The target is an anti-sigma factor antagonist from Bacteroidota, or possibly one domain of it: MHLQINEVAGNKVVAIEGRLDTTTYADLEKTLTNLFDEGCHNMILDCSAMDYVSSSGLRVFLMILKKIKSVGGSLVLCGLQPAIYNVFEISGFLSIFSIRDSLDQALNK

The starting design is an 88-residue minibinder: NDDEEEERRLKELFRRIREEAKRFAENGEFESDEGLKEFIRWVIREMLEAMETAGPKTRRRLQAFIDALAYFFGEFDFNLSDFKIRLQ

Predicted structure:
Amino acid sequence: MHLQINEVAGNKVVAIEGRLDTTTYADLEKTLTNLFDEGCHNMILDCSAMDYVSSSGLRVFLMILKKIKSVGGSLVLCGLQPAIYNVFEISGFLSIFSIRDSLDQALNK
Amino acid sequence: NDDEEEERRLKELFRRIREEAKRFAENGEFESDEGLKEFIRWVIREMLEAMETAGPKTRRRLQAFIDALAYFFGEFDFNLSDFKIRLQ
């Protein structure tokens, strides 16, 4: 798993590449927590190159969502691949997360 | 017709799932593996209940949803026999 971090239009964009699983979720958790602690409370997770996520990875998304909401920030996920989107849809998580089709749509809100 | 009624029932099922997801999130239930596991267990139970009165096409769709959830949340090691206890 590889993470690329950029800032665009006042949002911290974290691009996730590869597998977010039981062997990699801790790296994402540390990265997002560090960004939050540094004051980045408006984040976009670009999931377009994330081809797999486990329940451990989902827990990281839920953790950062709670942190961001507690300070009135914003979290947007974008580019979820179809199989992952389907799980979010059937489990009701589309009602919890702000999700957009692409990074461009996430930046325009 | 029956297809329209089954589609309406599926929409209502997913509406309830979305509402329960919001309730779990609001109550802090997703802060633990146990809360997330309990929520997904509940979702699977609701889908199994819907299958009891569903026609063949809808049963296949619900089974596919259950399979996707069980696969994605495989580390929770859901046992389908635990869900079938309700058939008594």

The site is a largely helical target surface where nonpolar Leu58, Leu62, Val87, Ile90, Phe93 and Ile96 lie among serines and the positively charged Arg59 and Lys66. The binder meets it with three helices and the loop between the first two. All structures and binding outcomes here come from computation, and none has been measured. Each variant is built on and compared with the current lead, the best design so far, and swapped residues always belong to the binder.

Arginine in place of Lys22, with tyrosine in place of Phe39, is predicted to stabilize the complex. On the second helix, Tyr39 keeps the ring's contact with target Phe93 and adds a hydrogen bond to the backbone of target Ser91, plausibly through its hydroxyl. On the first helix, Arg22 rests on target Ile96 where lysine met Ser95. Their separate contributions are unknown, and both carry forward in the new lead.

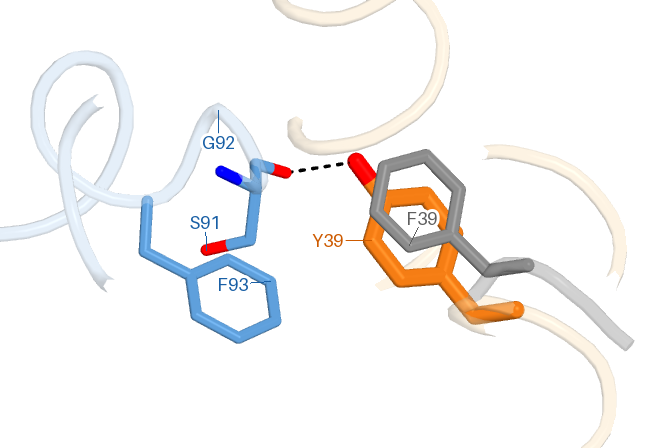
Tyrosine (new, orange) in place of Phe39 (old, gray), with target Ser91, Gly92 and Phe93 in blue. Only one of the repeated predictions is pictured each time, with dashes for its possible hydrogen bonds; only those that persist from model to model count as bonds in the text.

A variant with glycine in place of Ala25, leucine in place of Glu31, leucine in place of Phe72 and glycine in place of Glu75 is predicted to destabilize the complex greatly. Gly25 loses contact with target Ile96, and Gly75 gives up the hydrogen bonds to target Ser55. Both glycines may also loosen their helices. Leu31 reaches target Met63 and Lys66, and Leu72 still covers target Val53 and Val87, but the lead stands.

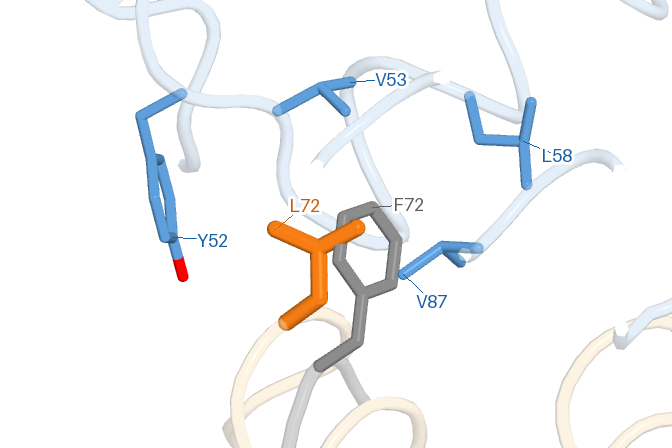
Leucine in place of Phe72, beside target Tyr52, Val53, Leu58 and Val87.

Predicted stability falls with asparagine in place of Glu26, glycine in place of Asn27, histidine in place of Phe65 and isoleucine in place of Phe72. The first two swaps remove faint contacts with target Lys66. On the third helix, His65 sets a more polar ring against target Ile90, while Ile72 keeps target Val87 but leaves Val53 for Ser54 and a backbone hydrogen bond with Ser55. Poorer nonpolar coverage may be responsible.

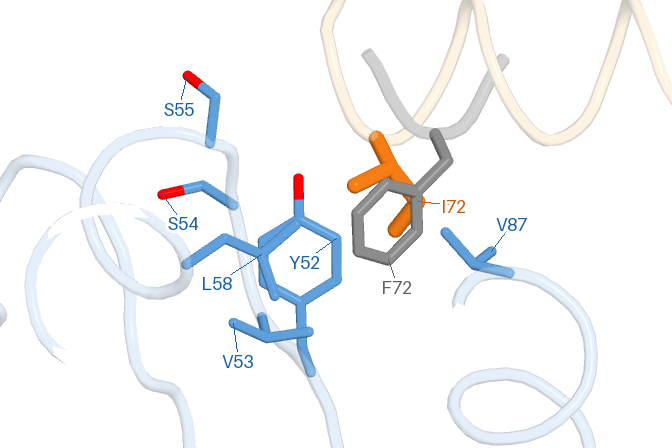
Isoleucine in place of Phe72, near target Val53, Ser54, Ser55 and Val87.

Combining asparagine in place of Arg22, arginine in place of Phe30, threonine in place of Tyr39 and histidine in place of Phe76 is predicted to destabilize the complex severely. No reliable binding arrangement emerges. In the lead, the loop's Phe30 lies against target Leu62, Met63 and Lys66, so arginine would bring positive charge to a partly nonpolar, already positive patch. Threonine is probably too short to reproduce Tyr39's contacts.

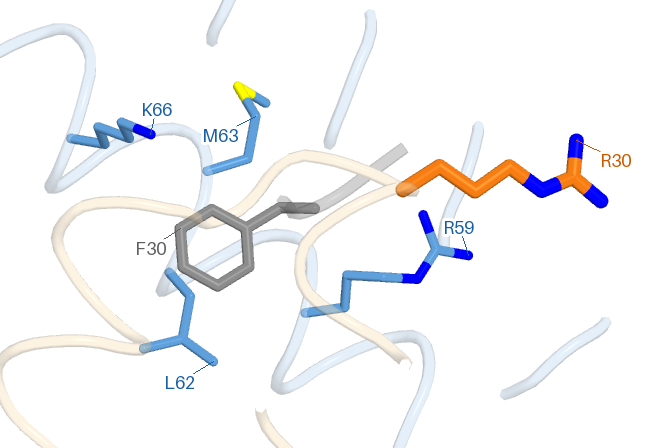
Arginine in place of Phe30, overlaid on the lead's pose with target Arg59, Leu62, Met63 and Lys66.

Leucine in place of Asp33 and asparagine in place of Phe65 leave predicted stability about the same. At the start of the second helix, Leu33 trades a salt bridge with target Arg59 for packing against it. Asn65 still touches target Ile90. Neither the bridge nor the ring appears essential, and the lead is retained.

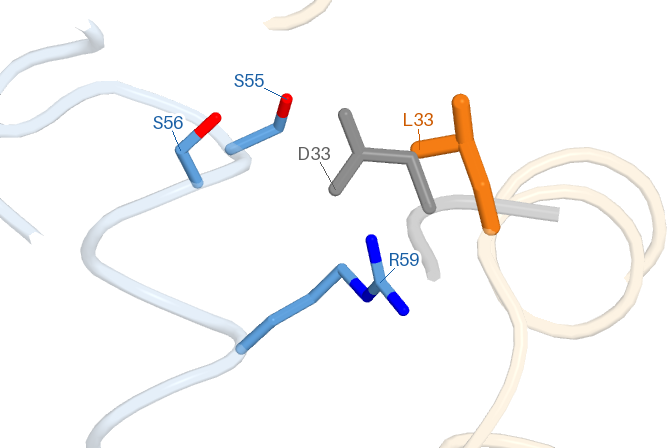
Leucine in place of Asp33, facing target Ser55, Ser56 and Arg59.

With arginine in place of Asp33 and phenylalanine in place of Tyr39, the prediction is a less stable complex. Phe39 touches target Ser91 and Phe93 but cannot make the backbone hydrogen bond. Arg33 puts a like charge beside target Arg59. Since leucine was tolerated there, repulsion or the missing hydroxyl seems a likelier cause than the lost salt bridge.

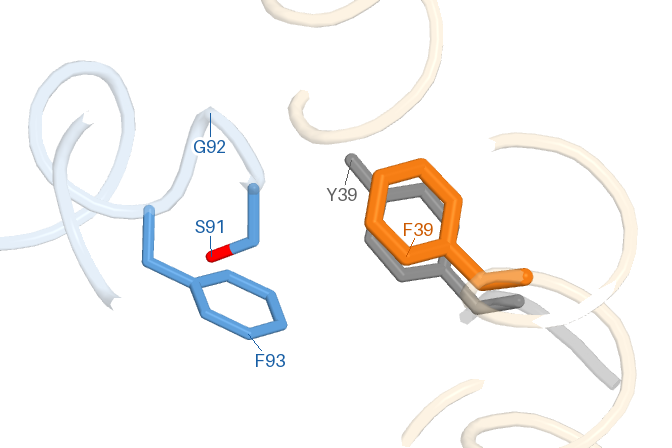
Phenylalanine in place of Tyr39, next to target Ser91, Gly92 and Phe93.

Glutamate in place of Ala21, paired with proline in place of Ala25, is predicted to destabilize the complex sharply, leaving its geometry uncertain. In the lead, these first-helix alanines fit against target Gly92, Phe93 and Ile96. Glutamate would probably crowd a charge into that space, and proline tends to break helices.

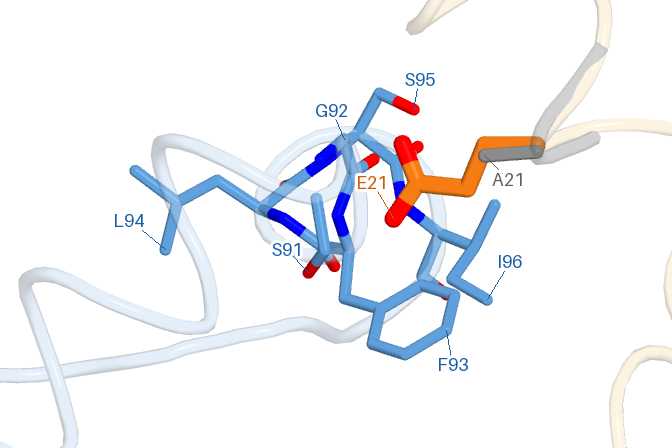
Glutamate in place of Ala21, overlaid on the lead's pose with target Gly92, Phe93, Ser95 and Ile96.

A variant with phenylalanine in place of Ala25, methionine in place of Asp33, isoleucine in place of Leu69 and aspartate in place of Glu75 is predicted to stabilize the complex. Where alanine reached only target Ile96, Phe25 also meets Leu62, Leu65, Lys66 and Lys69, with a backbone hydrogen bond to Lys66. Leucines and the hydrocarbon stems of lysines make good partners for a ring. Met33 exchanges the salt bridge for packing along target Ser55, Ser56 and Arg59. Ile69 stays on target Ile90, and Asp75 keeps a hydrogen bond to target Ser55, though not the one to its backbone. Broader packing plausibly explains the gain, but no swap is tested alone. All four enter the new lead.

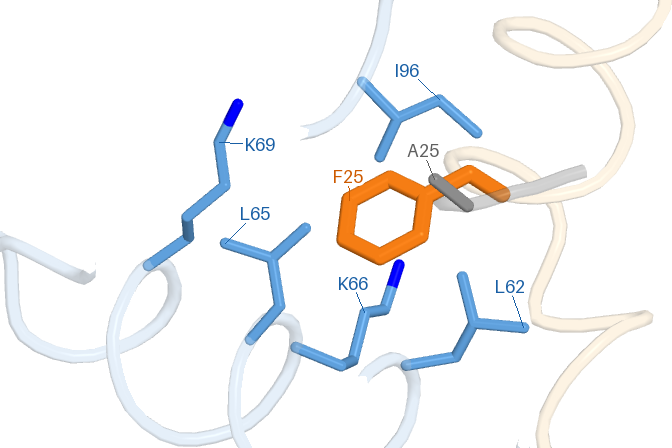
Phenylalanine in place of Ala25, among target Leu62, Leu65, Lys66, Lys69 and Ile96.

Little change in stability is predicted for threonine in place of Glu31 with methionine in place of Phe72. The loop's hydrogen bond to target Arg59 uses the backbone of residue 31 and survives. Flexible, nonpolar Met72 covers target Val53 and Val87 as the ring did, and adds Ile84. Neither swap is kept.

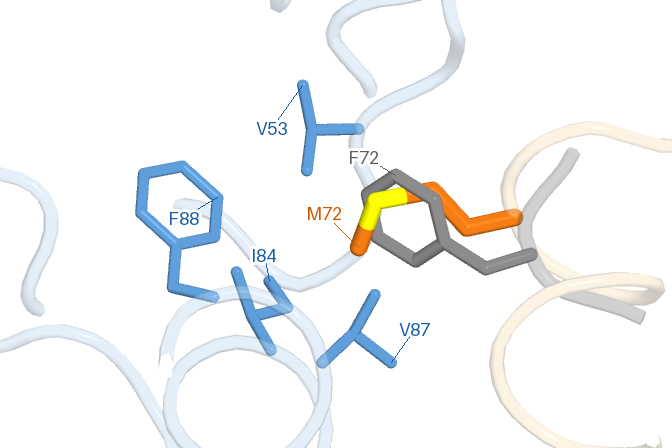
Methionine in place of Phe72, beside target Val53, Ile84, Val87 and Phe88.

Lysine in place of Arg22, asparagine in place of Phe30, aspartate in place of Ser32 and glutamine in place of Met47 are together predicted to destabilize the complex greatly. The binder finds no dependable position. Lys22 was present in the starting design, and Ser32 and Met47 only graze the target. That casts suspicion on losing Phe30, whose ring covers target Leu62 and Phe93.

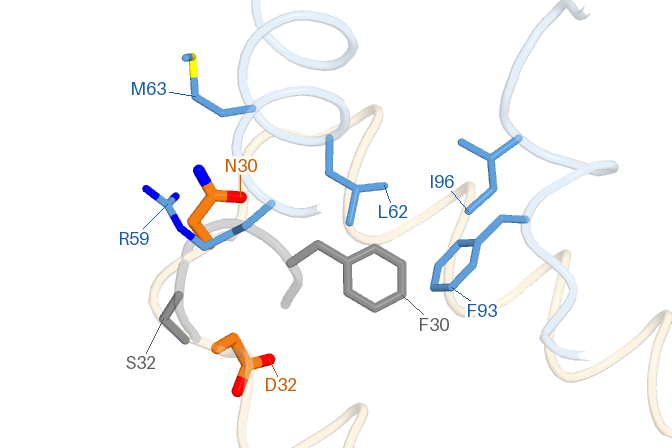
Asparagine in place of Phe30 and aspartate in place of Ser32, overlaid on the lead's pose with target Arg59, Leu62 and Phe93.

For aspartate in place of Leu36, valine in place of Ala68, methionine in place of Phe72 and glutamine in place of Phe76, the prediction is strong destabilization. Asp36 forms a salt bridge with target Arg59 but abandons leucine's packing on Ser55 and Leu58, and Gln76 also leaves target Ser55. Val68 touches target Ile90, while Met72 retains the ring's partners. The new charge pair apparently cannot repay the lost packing.

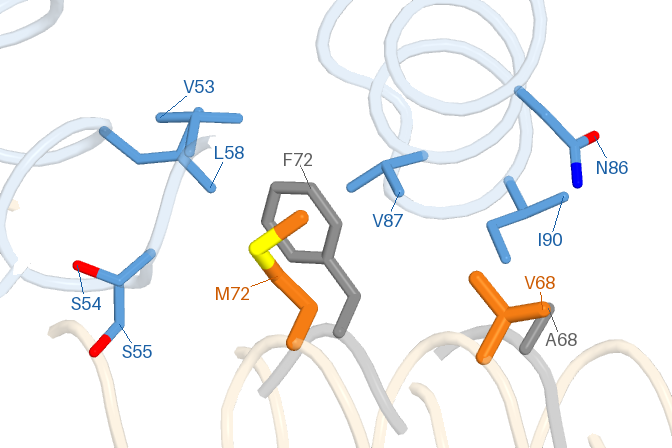
Methionine in place of Phe72 and valine in place of Ala68, near target Val53, Val87 and Ile90.

Alanine in place of Asn27, with threonine in place of Glu31, is predicted to be essentially neutral, so the lead stays. Neither side chain at 27 has a lasting target contact, and the backbone bond from residue 31 to target Arg59 again persists.

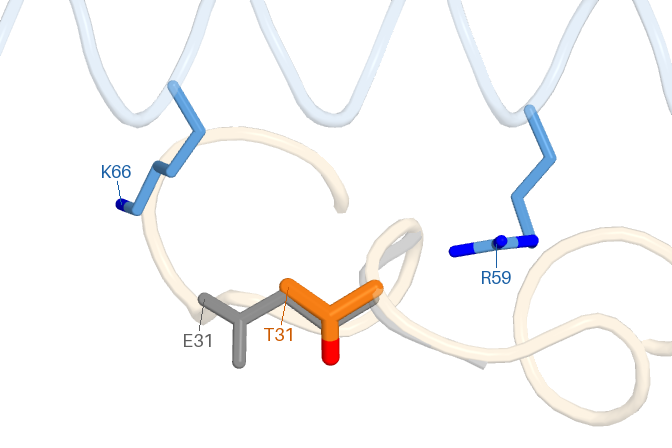
Threonine in place of Glu31, with target Arg59 and Lys66.

Arginine in place of Ala21 and asparagine in place of Phe65 bring a large predicted destabilization. Arg21 gains hydrogen bonds to target Ser95 and the Gly92 backbone, but binder Arg18 and Arg22 lose their hold on Ser95. Asn65 remains on target Ile90 and was tolerated in an earlier variant, which suggests that bulk or charge at 21 disturbs the first helix's fit.

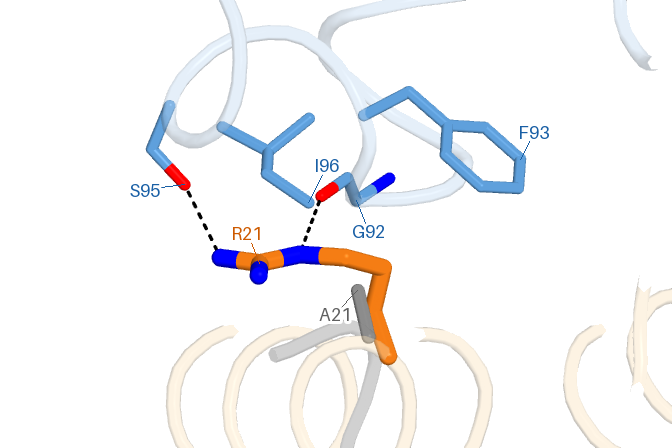
Arginine in place of Ala21, against target Gly92, Phe93, Ser95 and Ile96.

A variant carrying glycine in place of Ala64, methionine in place of Phe72, leucine in place of Phe76 and isoleucine in place of Phe78 has about the lead's predicted stability. Positions 64 and 78 make no persistent target contact. Met72 covers target Val53, Val87 and Phe88, and Leu76 stays on target Ser55, so neither position seems to require a ring. The swaps are not adopted.

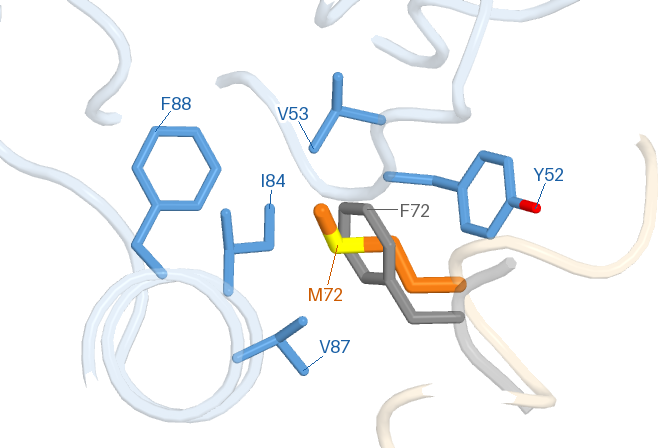
Methionine in place of Phe72, near target Tyr52, Val53, Val87 and Phe88.

Asparagine in place of Arg18, valine in place of Glu31, phenylalanine in place of Ile69 and leucine in place of Asp75 are predicted to destabilize the complex severely. With no trustworthy bound structure, the cause is uncertain. Leucine cannot supply Asp75's side-chain hydrogen bond to target Ser55, asparagine may not match Arg18's packing on target Ser95, and phenylalanine could crowd target Ile90.

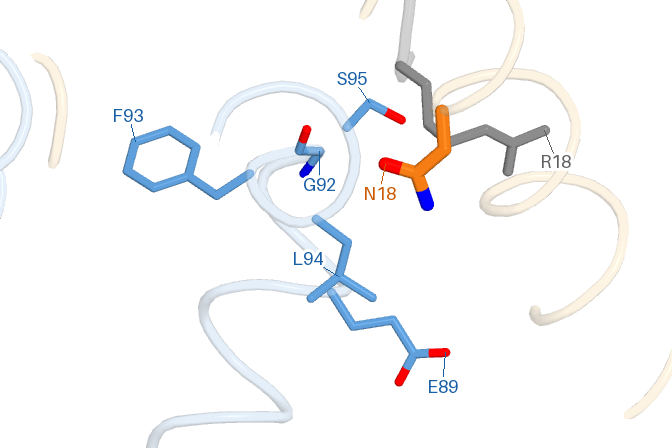
Asparagine in place of Arg18, with target Glu89, Gly92 and Ser95.

Threonine in place of Glu31 and lysine in place of Ala68 barely alter predicted stability and are set aside. Thr31 preserves the backbone bond to target Arg59. Lys68 extends from the third helix to pack on target Ile90 and hydrogen-bond to Asn86, without evident net benefit.

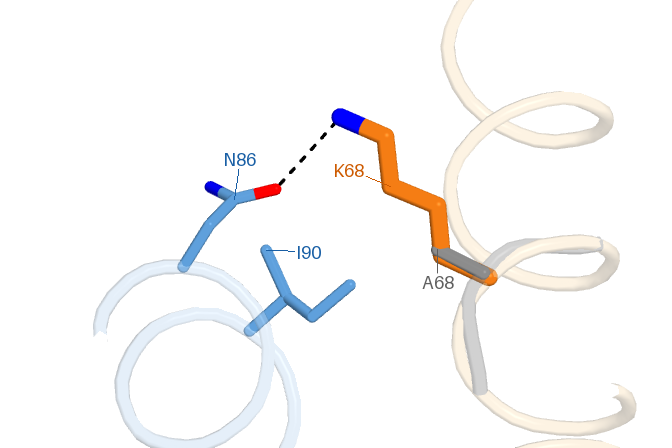
Lysine in place of Ala68, beside target Asn86 and Ile90.

Serine in place of Met33, with valine in place of Ala70, also leaves predicted stability roughly unchanged. Ser33 keeps target Arg59 but loses Ser55 and Ser56, and position 70 stays clear of the target. Methionine's extra reach therefore seems dispensable, although the lead retains it.

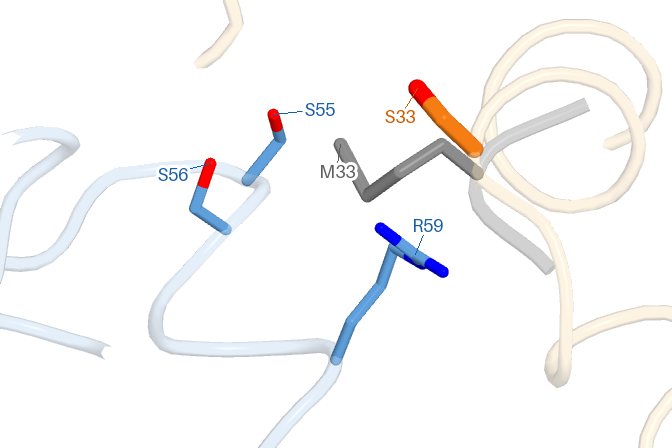
Serine in place of Met33, facing target Ser55, Ser56 and Arg59.

The best design carries Arg22, Phe25, Met33, Tyr39, Ile69 and Asp75, and is predicted to form a far more stable complex than the starting design: NDDEEEERRLKELFRRIREEARRFFENGEFESMEGLKEYIRWVIREMLEAMETAGPKTRRRLQAFIDAIAYFFGDFDFNLSDFKIRLQ

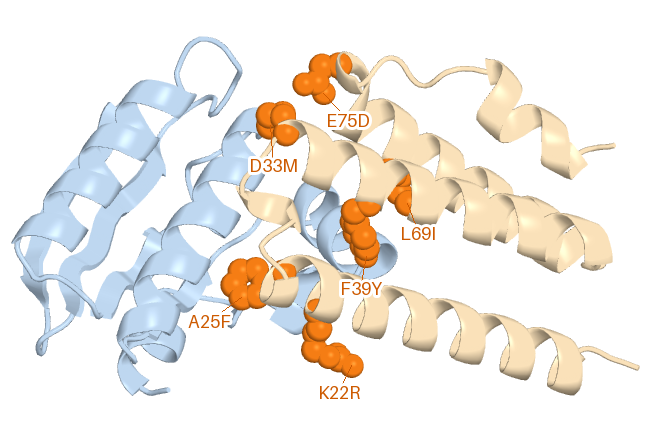
The final complex, with the target pale blue, the binder pale orange and side chains that differ from the start as orange spheres.

The predictions favor broad nonpolar coverage with well-placed hydrogen bonds, though the grouped swaps make each assignment an inference. On the binder, that means a ring at 25 among target Leu62, Leu65 and Ile96, a ring at 30 over target Leu62 and Phe93, and leucine at 36 against target Leu58. Position 21 appears to need a small side chain beside target Gly92, and 72 suits phenylalanine or methionine over target Val53 and Val87. Ile69 covers target Ile90, and phenylalanine or leucine serves at 76. The favored polar anchors are Tyr39 to the target Ser91 backbone, an acidic residue at 75 to target Ser55, and the backbone of Arg18 to target Ser95. Position 31 accepts threonine, and 33 accepts several uncharged residues. The predictions disfavor bulky charged residues at 21, polar replacements at 30 or 36, arginine facing target Arg59, and glycine or proline at 25.